# Fitting an antibody to the helices of NDUFA5

A tyrosine on one of the target's helices is approached by both antibody chains at once, making it a natural landmark for this mostly helical site. The target is NADH dehydrogenase [ubiquinone] 1 alpha subcomplex subunit 5 (NDUFA5), a component of mitochondrial complex I, and the binder is an antibody Fv. All structures and binding effects here are computed, and only experiments could confirm them.

Target sequence: MAGLLKKTTGLVGLAVCESPHKRLRILYTKILHVVQQMPKSAAYRKYTEQITNEKLSMVKVESDVKKLEDQLQGGQIEEVILQAENELSWQEK

Starting design: VH: QVQLVQSGAEVKKPGSSVKVSCKASGYSINNYYLNWVRQAPGQGLEWMGRVLLGYNKIDYAEKFKKRVTITADKSTSTAYMELSSLRSEDTAVYYCARTDGLHGFLDYWGQGTLVTVSS VL: EIVLTQSPDFQSVTPKEKVTITCSANSAVYWMYWYQQKPDQSPKLWVHGTNNLASGVPSRFSGSGSGTDFTLTINSLEAEDAATYYCHHNRRSSQTFGGGTKVEIK

Backbone model:
């Protein structure tokens, strides 16, 4: 039985996410929509669009959260979610 | 704009400690990892550790974990790295650098702090 | 722990010639980052996500690779490209740099 939810992240203020794949798909999709409003020649758009598409592809293919964490290289999946949330907040300003 | 400004050069004796500061501006120090990287004269870059202050997460490189203490002060937006039991081989330039959250690279670097350990 | 091995340690290259720097990991990584460092300066992000040039990096630079083997290429060396180049990966709670490759103008 894969999928037993861990009780804590071990990080103060960072709650366990029950549906990390769903949350990441939403966040990466929003990031893509925001950067696609920028000029195609903008360096930030180019590299953000590429890396975000790569991460989104990993989220869609890898069902195992631990393996997904290893592929994304951002720490626990909740840290990866936080990083995406911070990026989206930065972009929307 | 993001800036990381470090404390000045220090000369220390073997066996003592040094505490290097890194003041951040232009972003919230709580929301991004801040890393410490050193470079001995003529040598390459060596990662020492990092802090994500808003969540009390500190990661140390195995080589340094018994001698390095990383802290930060939210009110002054300043991170600190303290290296204890100094030896001559700890002579190096010490950099702080911020991890970009989405992309994972070190996007902004401090100017570096030379620490010289000599008897 | 991931170990990154850069090759070569040094290159002295005629202007306009091609420069190739390799970075080999002891186990697979998904992305590689590259930094340029000139004497007495902090490193600067140069290539990220394996093949994306940082802002302001000339198009004569390119990055490639996957798995354990990654390459930074300068297709026509210019004087201002003389520097030391470092590969870097960020995996889980640890980070590693390659040993560096110093590029000089012949």

Numbering is sequential along each chain and follows no antibody scheme. Antibody positions are marked heavy or light, and all other residues, including the landmark Tyr47, belong to the target.

## Heavy CDR-H2 and the target's N-terminal loop

Trial 1 combines heavy p.Tyr55Phe/p.Asn56Phe with light p.Asn90Lys. Heavy Tyr55 rests on Gly13, Leu14 and Leu82, heavy Asn56 grazes Val12, and light Asn90 has a backbone hydrogen bond with Gln73. The variant ranks worse than the start. Its placement on the target is uncertain, so contacts cannot show whether the lost hydroxyl, the extra ring or the added charge is responsible.

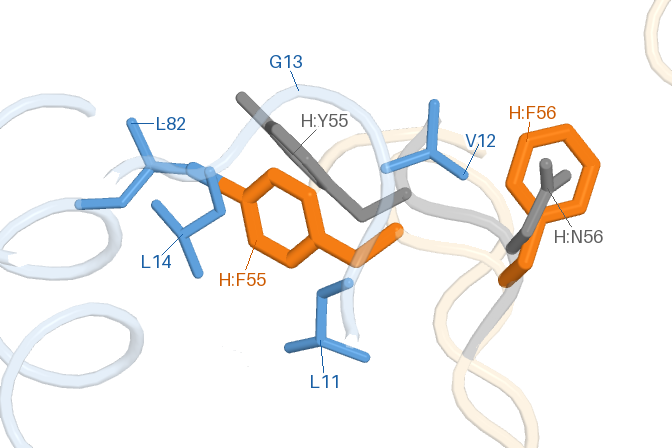
Heavy p.Tyr55Phe/p.Asn56Phe near Val12, Gly13, Leu14 and Leu82, with old side chains gray, new ones orange and target residues blue. Dashes in these pictures mark polar contacts in a single prediction; the discussion ignores those that don't recur across predictions.

Trial 2 makes heavy p.Tyr55Arg/p.Lys57Arg, changing the same tyrosine and a lysine that lies against Leu11 and Glu79. Predicted affinity falls. No reliable binding arrangement emerges, but a charged arginine is plausibly a poor substitute for a ring resting on leucines.

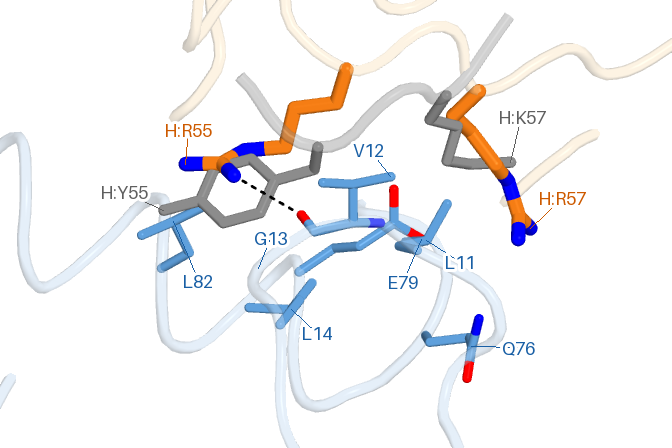
Heavy p.Tyr55Arg/p.Lys57Arg near Leu11, Leu14, Glu79 and Leu82.

## CDR-H3 and the surrounding loops

Trial 3 brings together heavy p.Asn31Glu/p.Tyr33Lys/p.Leu102Gln and light p.Tyr30Met. Heavy Asn31 hydrogen-bonds through its backbone to Asn86, heavy Tyr33 bonds to Glu79, and heavy Leu102 sits among Ile31, Ile51, Lys55 and Glu87. Light Tyr30 lies on Met58, Gln71 and Gln73, with a backbone bond to the last. This design comes out behind in the prediction, with no dependable structure. A polar amide between isoleucines is one possible cost.

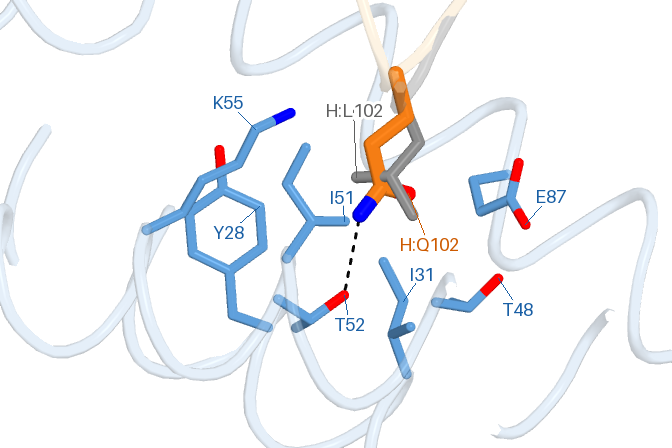
Heavy p.Leu102Gln among Ile31, Ile51, Lys55 and Glu87.

Trial 4 pairs heavy p.Gly101Pro with light p.Thr50Ala. The glycine only brushes Gln83, and the threonine has no lasting contact. The result is a predicted gain, and both mutations are carried forward. Heavy Pro101 settles against Gln83 and Asn86, while light Ala50 grazes Gln50. Elsewhere, light Arg91 and the backbone of light Arg92 engage Gln73. Proline adds contact surface and may stiffen CDR-H3, though its effect is not separated from the alanine's.

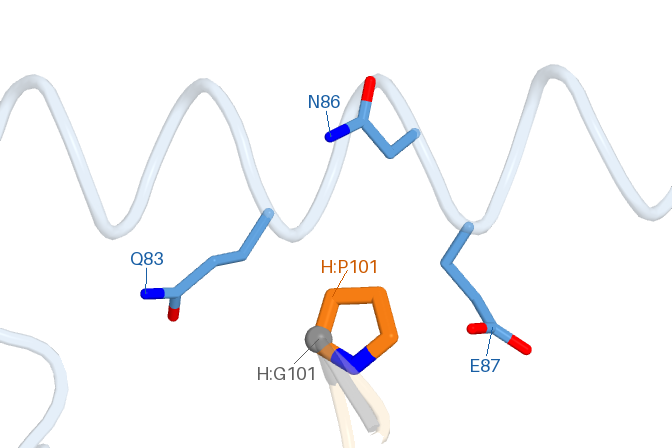
Heavy p.Gly101Pro beside Gln83, Asn86 and Glu87.

Trial 5 applies heavy p.His103Ser and light p.Trp31Ser. The histidine lies against Tyr47, Thr48 and Ile51 and hydrogen-bonds to Thr48. The tryptophan covers Ile51, Lys55, Met58 and Leu72 and bonds to Glu54. Against the best design so far, the variant ranks far worse. It cannot be placed with confidence, but small serines would probably leave much of the nonpolar surface around Ile51 uncovered.

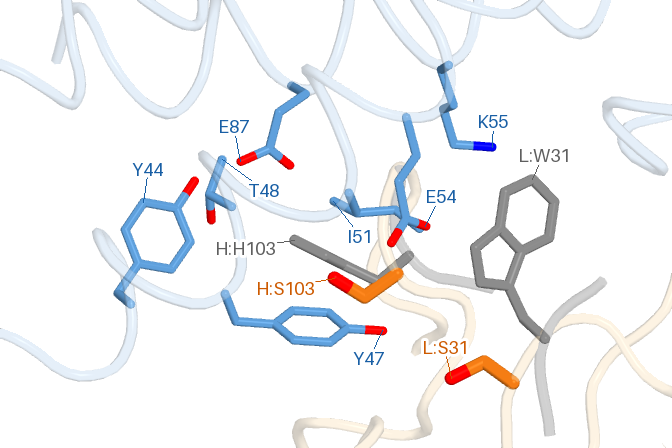
Light p.Trp31Ser and heavy p.His103Ser near Tyr47, Thr48, Ile51 and Glu54.

Trial 6, heavy p.Tyr55Thr/p.Pro101Arg, replaces the ring on Gly13, Leu14 and Leu82 and the proline on Gln83 and Asn86. Predicted affinity falls steeply, and the modelled complex is unreliable. Threonine may be too short to span the leucines, while arginine gives up any loop stiffness that proline supplies.

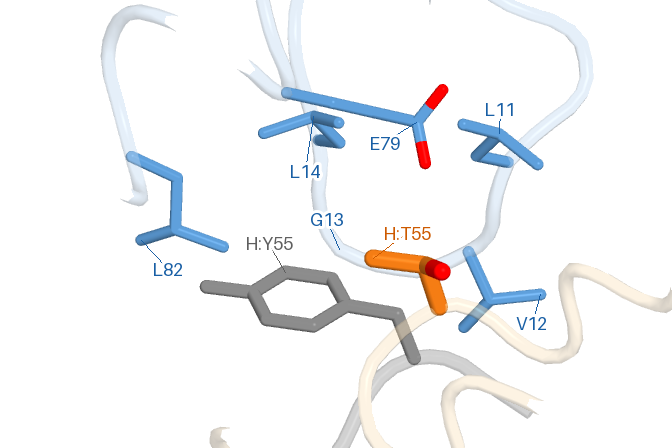
Heavy p.Tyr55Thr near Gly13, Leu14 and Leu82.

Trial 7 introduces heavy p.Leu102Lys/p.Phe105Tyr. The leucine contacts Ile51, Lys55 and Glu87, with a backbone bond to Lys55, and the phenylalanine skims Tyr47. A much weaker binder is expected. There is no trustworthy structure to inspect. Lysine could in principle pair with Glu87, but burying its charge near Ile51 and Lys55 may cost more than that returns.

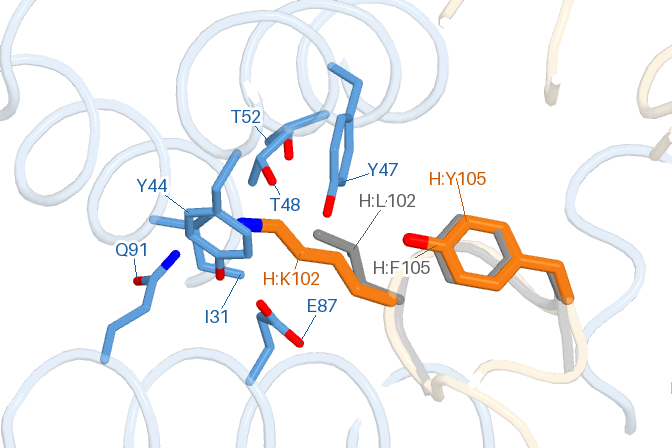
Heavy p.Leu102Lys/p.Phe105Tyr laid onto the earlier design's pose, near Ile31, Tyr47 and Glu87.

## The light chain and the turn around Gln73

Trial 8 joins heavy p.Tyr32Phe to light p.Tyr30Trp/p.Arg91Lys/p.Arg92Pro. Heavy Tyr32 brushes Asn86 and Trp90, light Tyr30 rests on Met58 and Gln71, and light Arg91 meets Gln73. Light Arg92 forms a salt bridge with Asp70, lies on Gly75 and shares a backbone bond with Gln73. The predicted loss is large, and the binding arrangement is unresolved. Proline has no backbone NH to donate and may distort CDR-L3, though the other mutations could contribute.

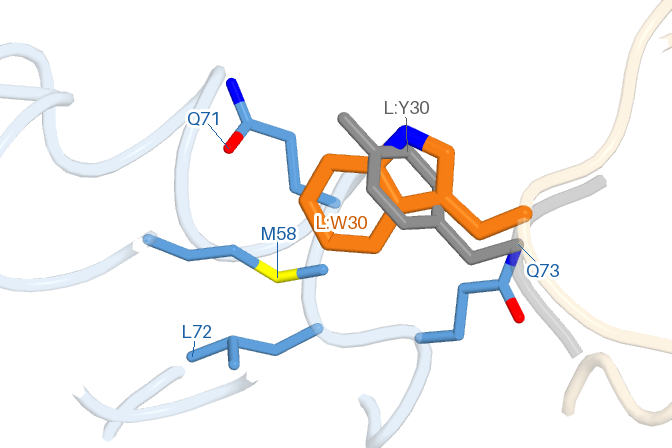
Light p.Tyr30Trp laid onto the earlier design's pose, near Met58, Gln71, Leu72 and Gln73.

Trial 9 changes the same light arginine, with its links to Asp70, Gln73 and Gly75, through p.Arg92His. It adds heavy p.Asn31Gly, where the backbone bonds to Asn86. The pair comes out ahead in the prediction and is kept. Heavy Gly31 preserves the bond, which needs no side chain. Light His92 gives up the salt bridge but lies on Gly74 and Gly75, bonding to the Gly74 backbone. Heavy Val2 and Tyr27 now reach Trp90, and heavy Tyr32 presses on Asn86. This broader packing may outweigh the lost charge pair.

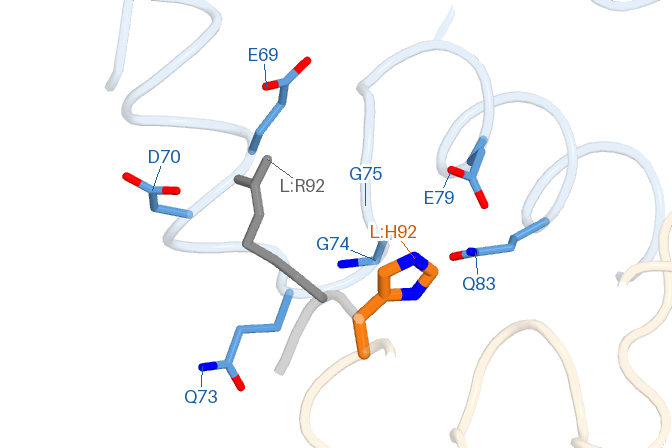
Light p.Arg92His near Asp70, Gln73, Gly74 and Gly75.

## The helix bearing Tyr47

Trial 10 makes heavy p.His103Trp/p.Gly104Leu and light p.Tyr30Gln. The histidine contacts Tyr47 and Ile51 and bonds to Thr48, the glycine has no steady partner, and the tyrosine now rests on Gln73. Predicted affinity rises, so all three stay. Heavy Trp103 spreads over Tyr47, Gln50 and Ile51 and bonds to the Tyr47 backbone. Heavy Leu104 grazes Leu72, Gln73, Gly74 and Gln83, and light Gln30 makes only faint contact. Heavy Pro101 shifts from Asn86 to Glu87, and heavy Leu102 stops packing against Lys55. The indole's wider coverage is a likely contributor, but it is not tested alone.

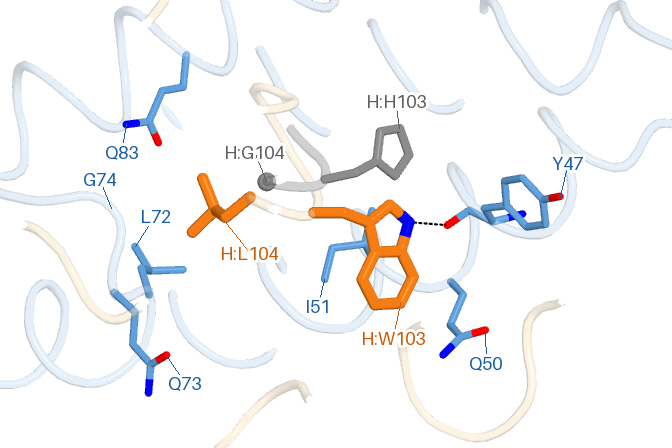
Heavy p.His103Trp/p.Gly104Leu near Tyr47, Gln50, Ile51, Leu72 and Gln83.

Trial 11 combines heavy p.Asp100His/p.Phe105Asn with light p.Asn51Gln/p.Ser55Glu. The aspartate sits close to the similarly charged Glu87, and the other three have no stable target contact. The variant ranks better and becomes the best design so far. Light Glu55 hydrogen-bonds to the Tyr44 backbone. Heavy His100 brushes Tyr47 and Glu87, light Gln51 brushes Gln50, and heavy Asn105 has no regular partner. Both the new bond and relief of charge repulsion could help.

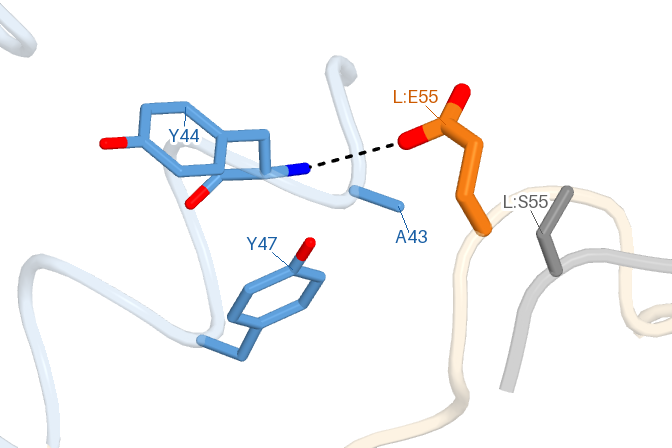
Light p.Ser55Glu beside Ala43, Tyr44 and Tyr47.

Trial 12 tests light p.Trp31Leu/p.Leu53Phe. The tryptophan covers Ile51, Met58, Leu72 and Gln73 and bonds to Glu54, whereas the leucine just reaches Ala43 and Tyr47. The design is expected to be a weaker binder. Light Leu31 only grazes Ile51, and light Phe53 adds no firmer contact. Heavy Leu102 regains packing on Lys55, but light Glu55 loses its Tyr44 bond. Hydrophobicity alone seems insufficient at light 31, since leucine lacks the indole's reach and its hydrogen-bond donor.

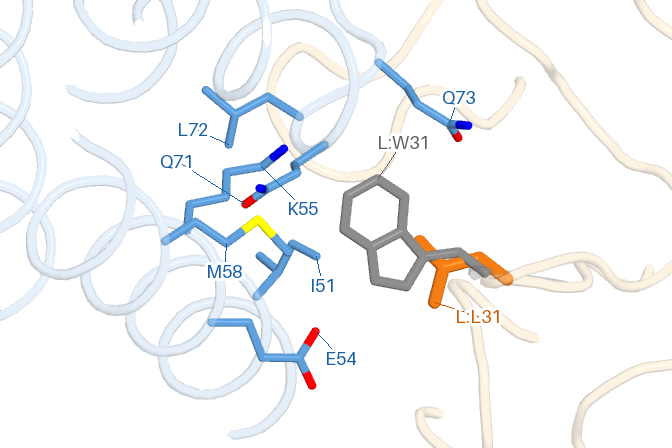
Light p.Trp31Leu near Ile51, Glu54, Met58 and Leu72.

Trial 13 restores starting residues with heavy p.Trp103His/p.Leu104Gly and light p.Gln30Tyr/p.His92Arg. Heavy Trp103 holds Tyr47, Gln50 and Ile51, while the other three only skim the region around Gln73. The variant comes out far behind in the prediction. Heavy His103 moves to Tyr44 and Tyr47 and bonds to Thr48, heavy Gly104 has no steady contact, and light Tyr30 meets Gln73. Light Arg92 recovers its Asp70 salt bridge, and heavy His100 bonds to Tyr44. These gains apparently cannot offset losing heavy 103 from Ile51, light Trp31 from Leu72 and light Glu55 from Tyr44.

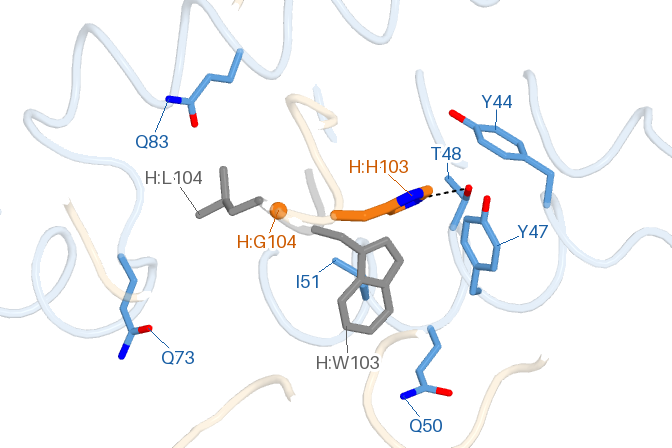
Heavy p.Trp103His/p.Leu104Gly near Tyr44, Tyr47, Thr48, Gln50 and Ile51.

## Between Ile51 and the C-terminal helix

Trial 14 makes heavy p.Tyr27Ser/p.Tyr33Gln/p.Leu102Met. Heavy Tyr27 rests on Trp90, heavy Tyr33 bonds to Glu79, and heavy Leu102 contacts Ile51 and Glu87 with a backbone bond to Lys55. Predicted affinity falls sharply. Heavy Met102 reaches Tyr28, Ile31, Thr52, Lys55 and Glu87, but heavy Ser27 merely brushes Lys93 and heavy Gln33 brushes Gln83. Heavy Tyr32 and Pro101 also lose their packing. The heavy chain seems to be letting go of the C-terminal helix.

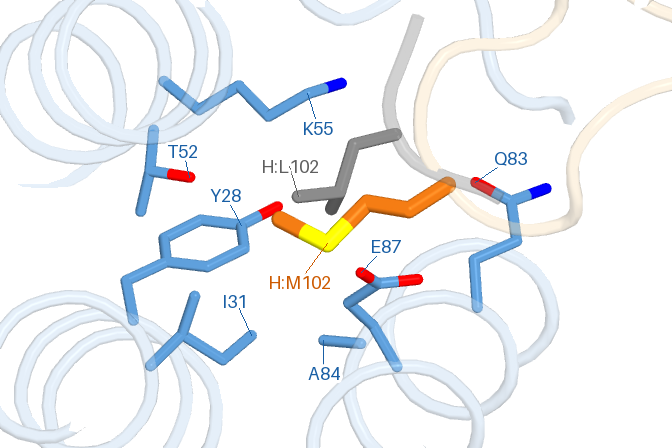
Heavy p.Leu102Met among Tyr28, Ile31, Thr52, Lys55 and Glu87.

Trial 15 applies heavy p.Tyr32Trp/p.Leu102Phe and light p.Leu53Pro. The tyrosine lies on Asn86, the heavy leucine sits between Ile51 and Glu87, and the light leucine skims Ala43 and Tyr47. The outcome is a large predicted loss. Yet heavy Trp32 adds Trp90, and heavy Phe102 adds Tyr28, Ile31, Thr52 and Ala84. Light Pro53 only grazes Ala43, while the bonds of heavy Trp103 and light Glu55 move to Thr48 and Ala43, respectively. The contacts do not explain the drop, though crowding or a distorted CDR-L2 might.

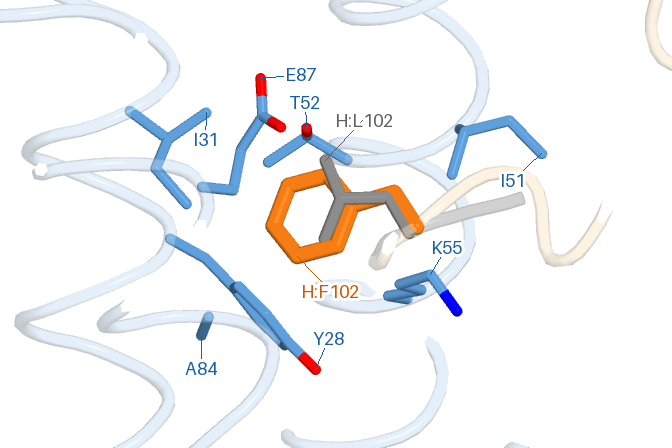
Heavy p.Leu102Phe among Tyr28, Ile31, Ile51, Thr52, Ala84 and Glu87.

## The patch from Tyr44 to Met58 and its neighbors

Trial 16 combines heavy p.Ser28Thr/p.Trp103His with light p.Trp31Tyr/p.Glu55Ser. Heavy Ser28 brushes Lys93, and heavy Trp103 covers Tyr47, Gln50 and Ile51. Light Trp31 spans Ile51, Met58, Leu72 and Gln73 and bonds to Glu54, while light Glu55 bonds to Tyr44. This version ranks much worse. Light Tyr31 keeps Ile51 and the Glu54 bond but loses the rest. Heavy His103 lies along Tyr44 to Ile51 and bonds to Thr48, light Ser55 just reaches Ala43, and heavy Thr28 has no steady contact. Smaller rings probably cover this patch less well, even when they still form hydrogen bonds.

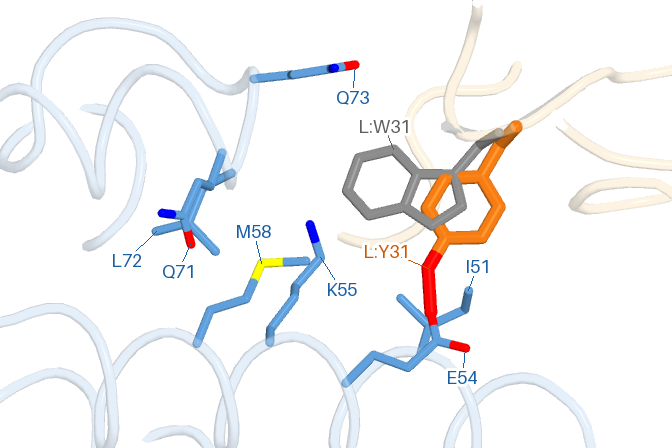
Light p.Trp31Tyr near Ile51, Glu54, Met58, Leu72 and Gln73.

Trial 17 makes just heavy p.Trp103His and light p.Gln30Tyr. The tryptophan lies on Tyr47, Gln50 and Ile51 and bonds to the Tyr47 backbone, and the glutamine brushes Met58, Gln71 and Gln73. A weaker binder is expected. Heavy His103 again favors Tyr44, Tyr47 and Thr48, and heavy His100 takes up Tyr44 as light Glu55 releases it. Light Tyr30 only skims Gln73, so the missing indole is the likelier cause. The loss is milder than in trial 13, suggesting that heavy Leu104, light His92 or both also contribute.

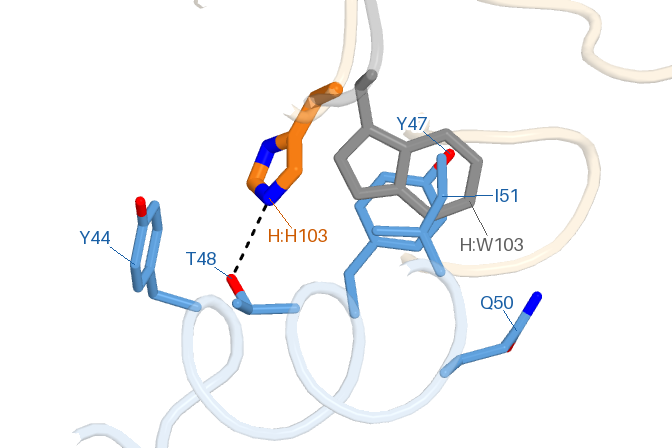
Heavy p.Trp103His near Tyr44, Tyr47, Thr48, Gln50 and Ile51.

Trial 18 introduces heavy p.Tyr32Thr/p.Tyr33Phe and light p.Glu55Met/p.Arg91Asn. The tyrosines rest on Asn86 and bond to Glu79, respectively, the glutamate bonds to the Tyr44 backbone, and the arginine grazes Gln73. Predicted affinity falls a long way. All four replacements make only slight contact. Phenylalanine lacks the hydroxyl for Glu79 and methionine cannot stand in for a carboxylate, so lost hydrogen bonds plausibly account for part of the drop.

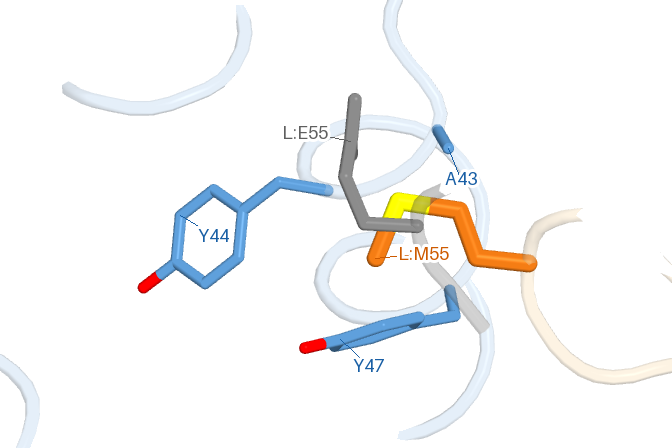
Light p.Glu55Met beside Ala43, Tyr44 and Tyr47.

## The assembled interface

The best design overall comes from trial 11 and includes the mutations of trials 4, 9 and 10. It ranks far better than the start, and its interface is modelled with confidence.

Final design: VH: QVQLVQSGAEVKKPGSSVKVSCKASGYSINGYYLNWVRQAPGQGLEWMGRVLLGYNKIDYAEKFKKRVTITADKSTSTAYMELSSLRSEDTAVYYCARTHPLWLNLDYWGQGTLVTVSS VL: EIVLTQSPDFQSVTPKEKVTITCSANSAVQWMYWYQQKPDQSPKLWVHGAQNLAEGVPSRFSGSGSGTDFTLTINSLEAEDAATYYCHHNRHSSQTFGGGTKVEIK

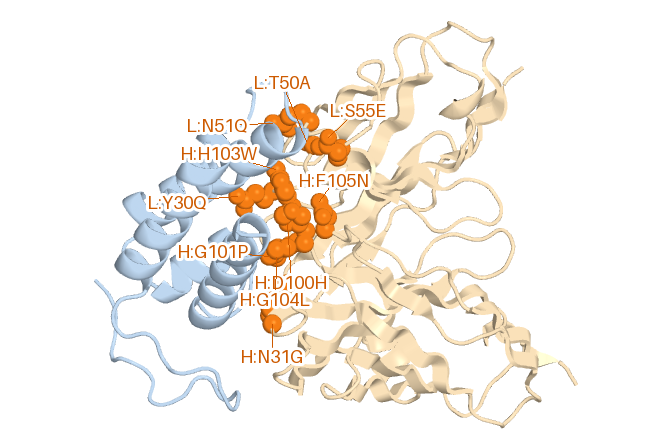
The whole final complex, with the target pale blue, the binder pale orange and side chains that differ from the start as orange spheres.

## What the target wants from a binder

The predictions favor broad aromatic coverage around Ile51. Tryptophan at heavy 103 covers Tyr47 and Gln50, and tryptophan at light 31 reaches Met58 and Leu72, each adding a hydrogen bond. Heavy 102 does best as a medium-sized nonpolar leucine, next to proline at heavy 101. Light His48 and Asn52 flank Tyr47, and glutamate at light 55 supplies an acceptor for the Tyr44 backbone.

Around the edge, the favored design keeps heavy Tyr55 and Lys57 against the N-terminal loop and the hydroxyl of heavy Tyr33 on Glu79. Heavy Val2 and Tyr27 meet Trp90, while heavy Tyr32 and the backbone of heavy Gly31 hold Asn86.

The predictions argue against shrinking either tryptophan, putting polar or bulkier side chains at heavy 102, or replacing the tyrosines at heavy 33 and 55. They also lean against an acid at heavy 100, close to Glu87. Because every trial changes several residues, these preferences are inferred from combinations, and extra contacts or a salt bridge do not by themselves ensure a predicted gain.